# Designing a nanobody against a Pontibacterium hemerythrin-like protein

The target is a hemerythrin-like domain-containing protein from Pontibacterium.

Target sequence: MASLSDDSLTHYWQQVRDTFAEELYTHFLQEEEGFGAVLEGGLKQRFLSDHVQLRDLLQKTDRASILLFAECLKAHVRFEERELFGWLEQHHSRLLAEAFISHS

Starting nanobody, numbered sequentially along the chain: QVQLQESGGGLVQAGGSLRLSCAASGSPLFLMDVDWDRQAPGKQRELVATITLLGRTNYADSVKGRFTISRDNAKNTVYLQMNSLKPEDTAVYYCNAEPLFRIGGVSRYWGQGTQVTVSS

Folding the sequences together gives this model.
């Protein structure tokens, strides 16, 4: 019965924040500057609100916030893959090609 | 720091079932892509099953329809359910994980392996 304790998860998250927070914030800003200017309506609202939520959750270190960050991140990636990039490809395909970063 | 521990291997008759577990400490598996690999004596290591952090699964052709990979985030554990086992499934099974956040430059964590032996 191997579960990750709250202390271990909090420690892990602190390492993530120390190592990657600036990169993640820069990534969100670059997407907002690149895609945000051309997005419209519900796509724009969802795109921006997801980023606000992810920024907020990244700053927290309790178990519930870390789990919610992971769920929000997964939902955001699915939104990008299923809805956002298809729309950009139809309407702004050059912008998508220039900005596309697809690796994990 | 981060440790992966496989369990659930053993000796089973052909047609039987086993469930392998890969439990992690030190880091959450729900932020990792997790693979099960296997290596039989005298053969190269081969990928058996993958579950991505987004939940997408993939299987080697040799195990499709017989094996199922799944994740239990509350237990920080990934499972490989192996049904309809064949003697050719005999191997050491390794779990390994690629973290989304590469802390300390580590790109992949490996377990020590668990032996599965399928008798005819």
């Amino acid at each position: 019965m191997a579960s990750l304790s709250d202390d271990s998860l909090t420690h892990y998250w602190q390492q993530v924040r120390d190592t990657f927070a600036e990169e993640l914030y820069t990534h969100f800003l670059q997407e907002e500057e690149g895609f945000g200017a051309v997005l419209e309506g519900g796509l724009k609202q969802r795109f921006l609100s997801d980023h606000v939520q992810l920024r907020d959750l990244l700053q927290k270190t309790d178990r519930a916030s870390i789990l919610l960050f992971a769920e929000c991140l997964k939902a955001h990636v699915r939104f990008e893959e299923r809805e956002l990039f298809g729309w950009l490809e139809q309407h702004h395909s050059r912008l998508l090609a220039e900005a596309f970063i697809s690796h994990s | 720091q981060v440790q992966l521990q496989e369990s659930g291997g053993g000796l089973v008759q052909a047609g039987g079932s086993l469930r392998l577990s890969c439990a992690a400490s030190g880091s959450p598996l729900f932020l990792m892509d997790v693979d099960w690999d296997r290596q039989a004596p005298g053969k190269q290591r081969e990928l058996v099953a993958t579950i991505t952090l987004l939940g997408r699964t993939n299987y080697a052709d040799s195990v499709k329809g017989r094996f199922t990979i799944s994740r239990d985030n509350a237990k920080n554990t990934v499972y490989l359910q192996m049904n309809s086992l064949k003697p050719e499934d005999t191997a050491v099974y390794y779990c390994n994980a690629e973290p989304l956040f590469r802390i300390g430059g580590v790109s992949r964590y490996w377990g020590q392996g668990t032996q599965v032996t399928v008798s005819s």

All structures and outcomes below are computed predictions, and none has been checked at the bench.

## CDR1 and CDR2

Q: Trial 1 makes the CDR1 edit P28I in the starting design, which serves as the template. How does it compare?

A: It scores far below the template. Pro28 nestles against the target's Leu4, Leu9 and Tyr12, whereas the Ile28 variant has no reliable predicted placement. Both residues are hydrophobic, so proline's compact ring or its restraint on the backbone may be what matters.

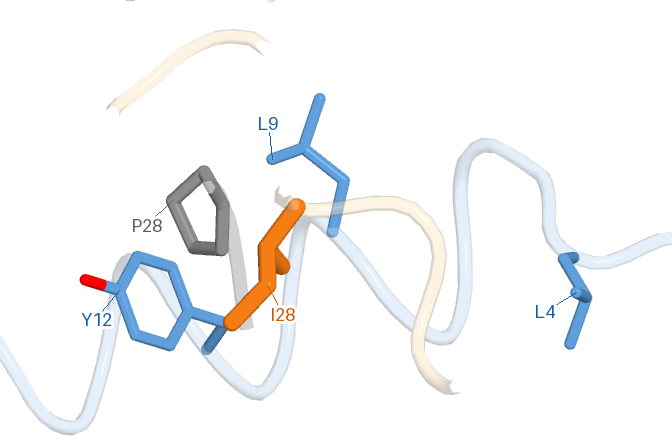
P28I beside target Leu4, Leu9 and Tyr12, with the old side chain gray, the new one orange and target residues blue. In every panel, a dashed line is a polar contact in that particular model; the text goes by what most predictions agree on, which may be fewer bonds.

Q: Trial 2 introduces G55E in CDR2. What happens?

A: The variant scores above the template and replaces it. Gly55 makes no consistent contact, while Glu55 forms a salt bridge with the target's Lys74. That pairing of opposite charges probably explains the gain.

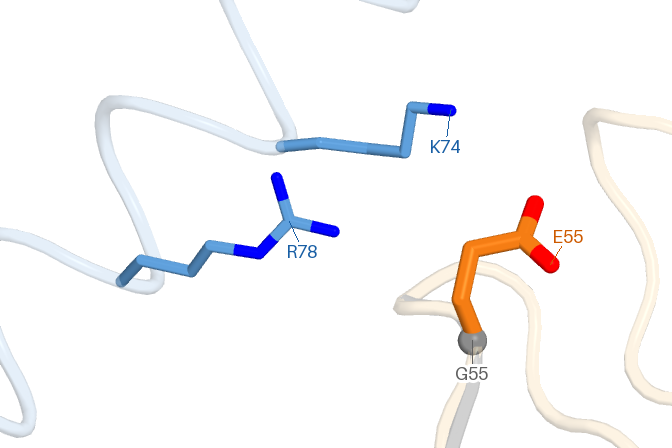
G55E with target Lys74 and Arg78.

## The CDR1 and CDR3 faces

Q: Trial 3 combines F30W in CDR1 with R102L in CDR3. How does the pair fare?

A: It scores far below the template. Phe30 rests on the target's Leu67 and Ala70, and Arg102 only grazes its Phe20; with the edits, the model cannot settle on a binding mode. Tryptophan may be too bulky here, but the two effects cannot be separated.

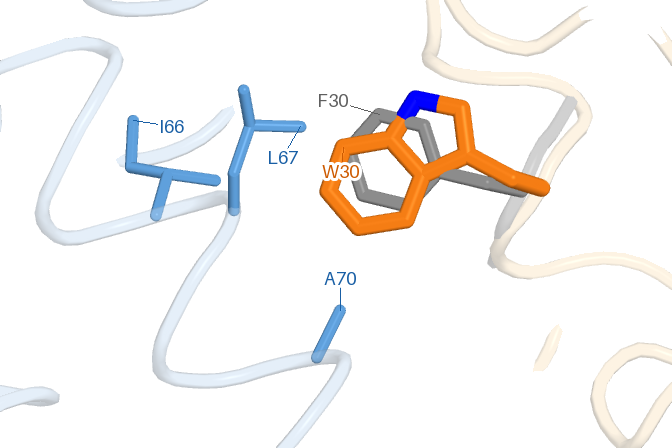
F30W overlaid on the template's pose, with target Ile66, Leu67 and Ala70.

Q: Trial 4 tries P28L in CDR1. Where does it land?

A: Leucine scores far below the template. Proline's fit against the target's Leu4, Leu9 and Tyr12 gives way to an uncertain complex. Two different hydrophobic substitutes now behave alike, which points to a need for proline's particular shape or rigidity.

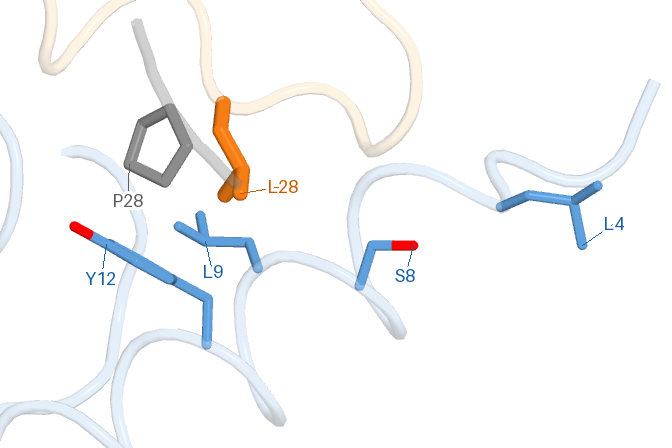
P28L with target Leu4, Ser8, Leu9 and Tyr12.

Q: Trial 5 makes two CDR3 edits, F101L and I103Q. What is the result?

A: Together they score far below the template. Phe101 lies against the target's Trp13, Val16 and Phe20, and Ile103 against its Gln15, Val16 and Phe20. The variant has no dependable docking position. Removing an aromatic ring and adding a polar amide could each weaken the packing on this largely nonpolar patch.

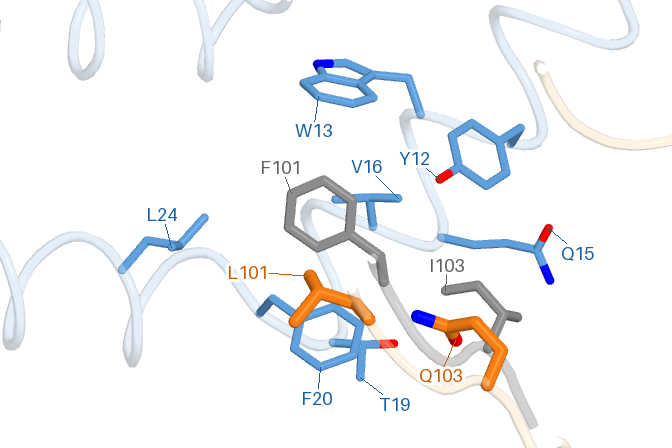
F101L and I103Q overlaid on the template's pose, with target residues including Trp13, Gln15, Val16 and Phe20.

Q: Trial 6 places S27E in CDR1. What does it do?

A: It scores above the template, so Glu27 is carried forward with Glu55. Serine and glutamate both lean on the target's Tyr12. The longer side chain might cover more of the ring, but the contacts do not explain the gain.

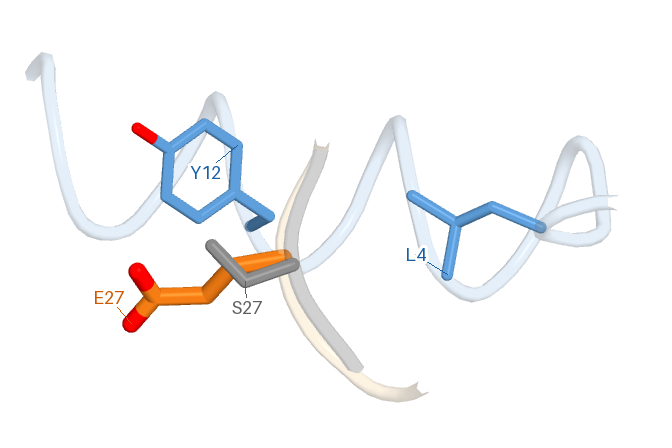
S27E with target Leu4 and Tyr12.

Q: Trial 7 pairs E27F with F30L, both in CDR1. How do they compare?

A: This design scores far below the template. Glu27 sits against the target's Tyr12 and Phe30 against its Ile66, Leu67 and Ala70, but the edited nanobody cannot be placed with confidence. Phenylalanine might seem a natural partner for Tyr12, yet this pair gives no support for that idea and leaves the cause open.

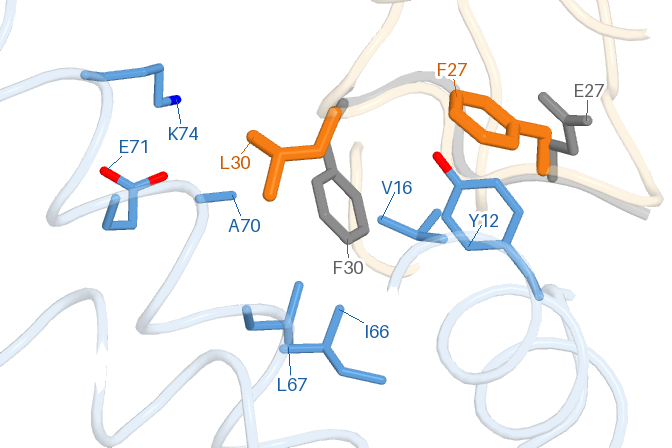
E27F and F30L overlaid on the template's pose, with target residues including Tyr12, Ile66, Leu67 and Ala70.

Q: Trial 8 makes the single CDR3 edit F101Y. What follows?

A: Tyr101 scores far below the template. Phe101 is surrounded by the target's Trp13, Val16, Phe20 and Leu24, while the tyrosine variant yields no trustworthy complex. The only addition is a hydroxyl, which suggests that this hydrophobic pocket lacks either room or a hydrogen-bond partner for it.

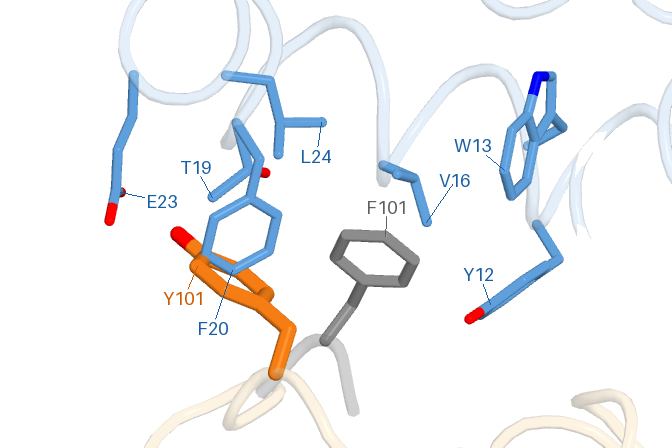
F101Y overlaid on the template's pose, with target residues including Trp13, Val16, Phe20 and Leu24.

## Across the binding loops

Q: Trial 9 joins E55Y in CDR2 to I103L in CDR3. What is the outcome?

A: The combination scores far below the template. Glu55 pairs with the target's Lys74, and Ile103 touches its Tyr12 and Gln15; the variant's position is unresolved. Uncharged tyrosine cannot keep the salt bridge, making it the likelier cause, although it is not tested alone.

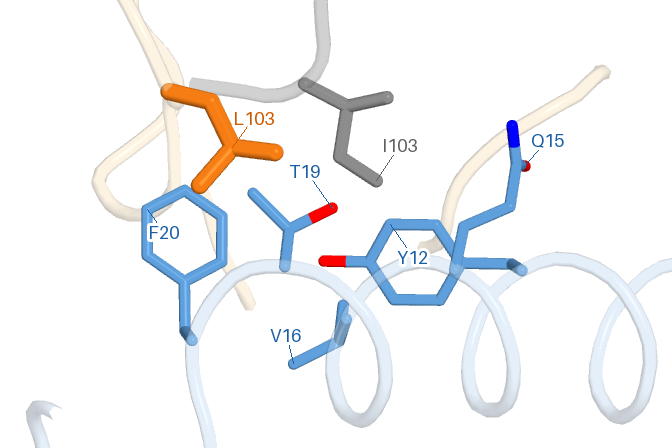
I103L overlaid on the template's pose, with target Tyr12, Gln15, Val16, Thr19 and Phe20.

Q: Trial 10 edits each CDR in turn, with L31I, L54F and R102F. How does it do?

A: It scores far below the template, with no convincing placement. In the template, Leu31 meets the target's Tyr12 and Trp13, and Arg102 brushes Phe20. Leu54 lies on the target's Lys74 and Val77 and makes a backbone hydrogen bond with Arg78. Altered branching or either new ring could upset the fit.

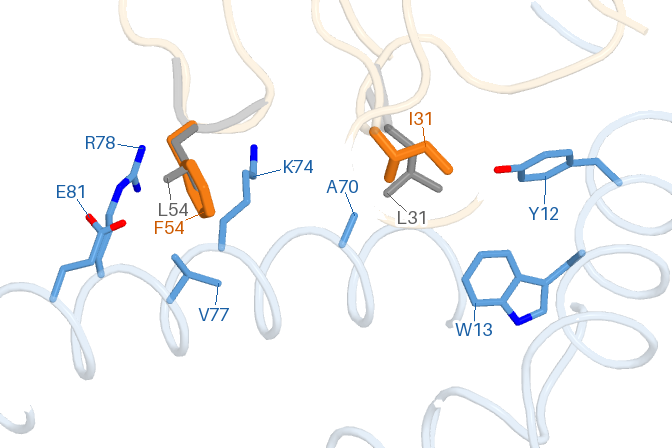
L31I and L54F overlaid on the template's pose, with target residues including Tyr12, Trp13, Lys74 and Val77.

Q: Trial 11 brings together P28V in CDR1, L53E in CDR2 and L100F in CDR3. Where does it stand?

A: The trio scores far below the template, and its binding mode is uncertain. Leu53 and Leu100 only skim the target's Lys74 and Leu73, respectively, whereas Pro28 contacts its Leu4, Leu9 and Tyr12. Given trials 1 and 4, losing the proline may be enough to account for this.

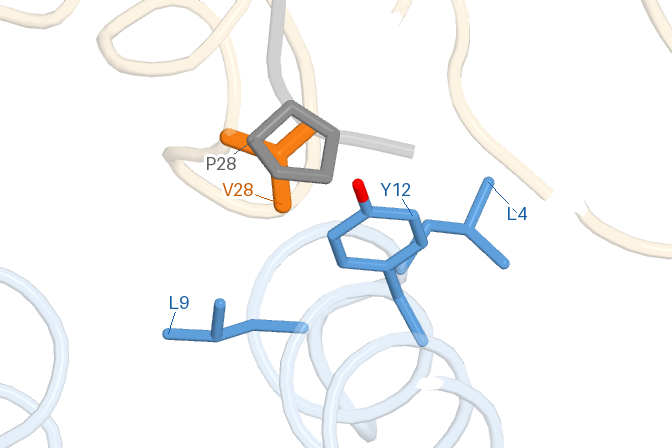
P28V with target Leu4, Leu9 and Tyr12.

## Around the target's Lys74 and Val77

Q: Trial 12 tests L54I in CDR2. What changes?

A: It scores about level with the template, which stays as it is. Like leucine, Ile54 rests on the target's Lys74 and Val77 and keeps the backbone hydrogen bond with Arg78. Either isomer appears to suit valine and the hydrocarbon stem of lysine.

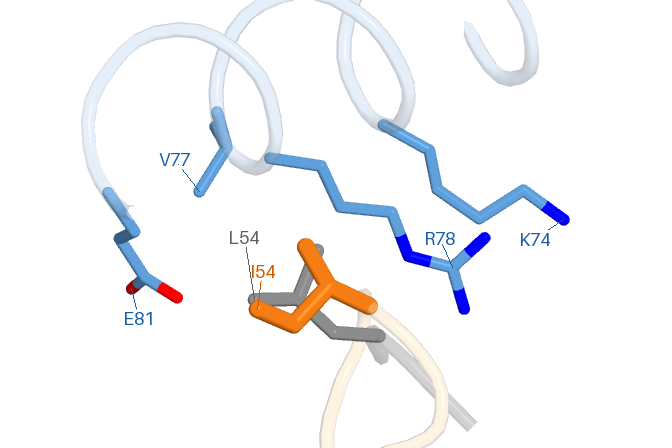
L54I with target Lys74, Val77, Arg78 and Glu81.

Q: Trial 13 combines L54H in CDR2 with I103L in CDR3. What comes of it?

A: The pair scores below the template. His54 still touches the target's Lys74 but loses Val77 and the hydrogen bond with Arg78. Leu103 keeps the target's Tyr12 and Gln15 and adds Val16, Thr19 and Phe20.

Elsewhere, the binder's Arg56 loses its salt bridge with the target's Glu81, and Phe101 loses contact with the target's Leu24. A polar ring at position 54 may unsettle CDR2, outweighing any benefit from Leu103.

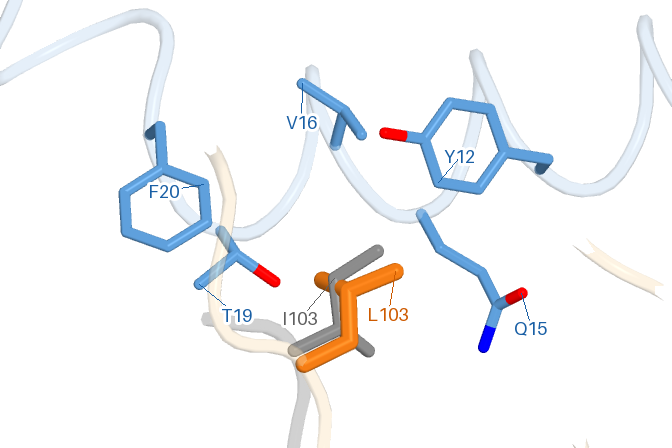
I103L with target Tyr12, Gln15, Val16, Thr19 and Phe20.

Q: Trial 14 introduces L31K in CDR1 and L54R in CDR2. How does the design respond?

A: It scores far below the template, and no credible complex emerges. Leu31 had packed against the target's Tyr12 and Trp13, and Leu54 against its Lys74 and Val77. Lys31 would bring a charge to an aromatic surface, while Arg54 could repel the target's Lys74 and Arg78. Either might be responsible.

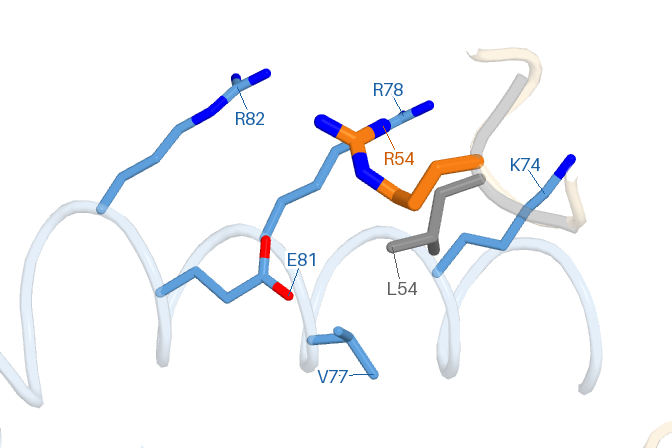
L54R overlaid on the template's pose, with target Lys74, Val77, Arg78, Glu81 and Arg82.

Q: Trial 15 makes L53Y and L54I in CDR2, plus I103L in CDR3. How does this set compare?

A: It scores above the template, and all three edits are carried forward. Where Leu53 only grazed the target's Lys74, Tyr53 packs against its Leu73. Ile54 preserves leucine's contacts, and Leu103 adds the target's Val16 to Tyr12 and Gln15. The binder's Glu55 now also packs against Lys74, though it nears the target's like-charged Glu71.

Since L54I alone makes little difference, the added nonpolar contacts at 53 and 103 plausibly help, but neither is isolated.

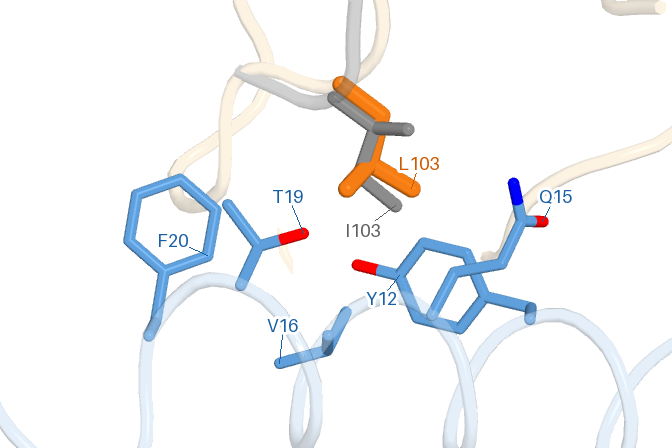
I103L with target Tyr12, Gln15, Val16, Thr19 and Phe20.

## CDR1 and its neighbouring loops

Q: Trial 16 makes G26Q and F30A in CDR1. What is their effect?

A: The variant scores above the template and takes its place. Gly26 lightly touches the target's Leu4 and Tyr12, and Gln26 extends that faint contact to Ser8 and Leu9. Ala30 gives up phenylalanine's packing on the target's Ile66, Leu67 and Ala70, merely brushing Ala70.

Meanwhile, Ile54 gains packing on the target's Arg78, Phe101 reaches its Phe69, and Glu55 is no longer close to its Glu71. A smaller residue at 30 may let the nanobody seat better, though Gln26 could also contribute.

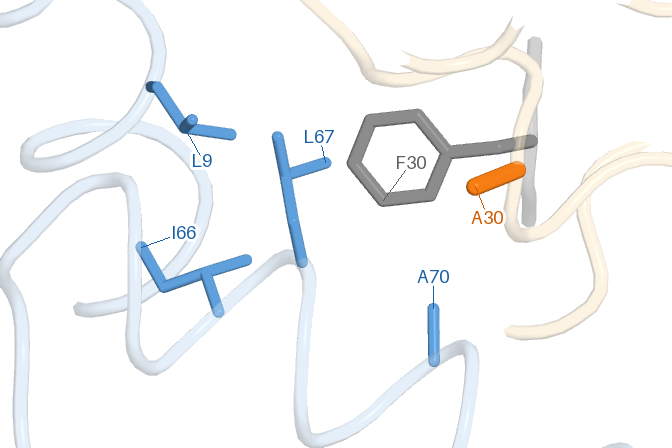
F30A with target Leu9, Ile66, Leu67 and Ala70.

Q: Trial 17 applies L31H in CDR1, R56E in CDR2 and R102Y in CDR3. How does it fare?

A: It scores far below the template, and the nanobody docks differently. Leu31 had come to rest on the target's Trp13 and Ala70; His31 instead hydrogen-bonds to Ser8 and lies against Tyr12. Arg56's salt bridge with the target's Glu81 disappears, and Glu56 finds no steady partner. Tyr102 packs on the target's Leu73, Lys74 and Val77, far from the Phe20 that Arg102 skimmed.

Reversing the charge facing Glu81 may help drive the shift, but no single edit can be blamed.

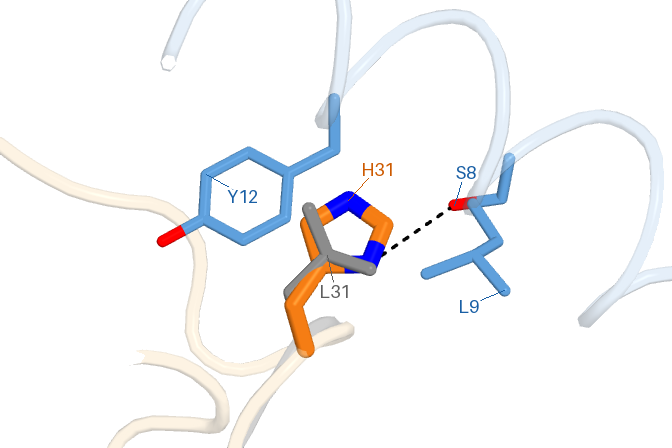
L31H with target Ser8, Leu9 and Tyr12, the earlier binder overlaid on the variant's pose.

## What this target wants from a binder

The best design is that of trial 16, carrying G26Q, S27E, F30A, L53Y, L54I, G55E and I103L. It scores far above the starting design and has a confidently predicted interface.

Its sequence: QVQLQESGGGLVQAGGSLRLSCAASQEPLALMDVDWDRQAPGKQRELVATITYIERTNYADSVKGRFTISRDNAKNTVYLQMNSLKPEDTAVYYCNAEPLFRLGGVSRYWGQGTQVTVSS

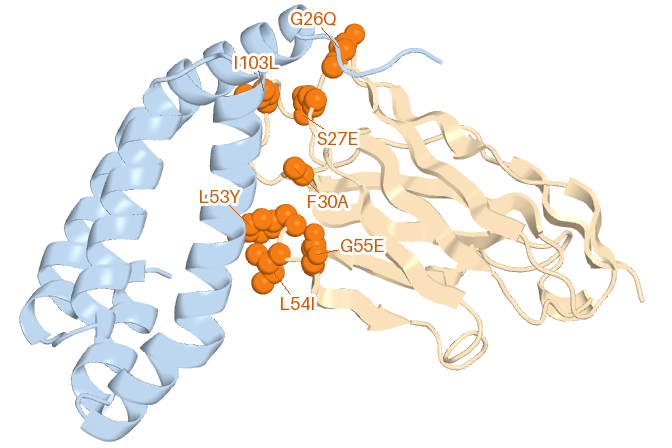
The whole final complex, with the target pale blue, the binder pale orange and side chains that differ from the start as orange spheres.

The predictions favor Phe101 in the hydrophobic pocket formed by the target's Trp13, Val16, Phe20, Leu24 and Phe69, and Pro28 against its Leu4, Leu9 and Tyr12. Glu27 is preferred to serine beside Tyr12. The best design also keeps aliphatic side chains nearby, with Leu31 on the target's Trp13 and Ala70, and Leu103 on its Tyr12, Gln15 and Val16.

In CDR2, the predictions favor leucine or isoleucine at 54 over the target's Val77, followed by complementary charges: Glu55 for the target's Lys74 and Arg56 for its Glu81. Tyr53, Gln26 and the small Ala30 are supported only in combination with other edits.

The clearest things to avoid, by these predictions, are replacing Pro28 with a branched hydrophobic residue and adding a hydroxyl to Phe101. Combined edits also argue, less firmly, against polar or charged residues at 31, 54 and 103, and against giving up either salt bridge.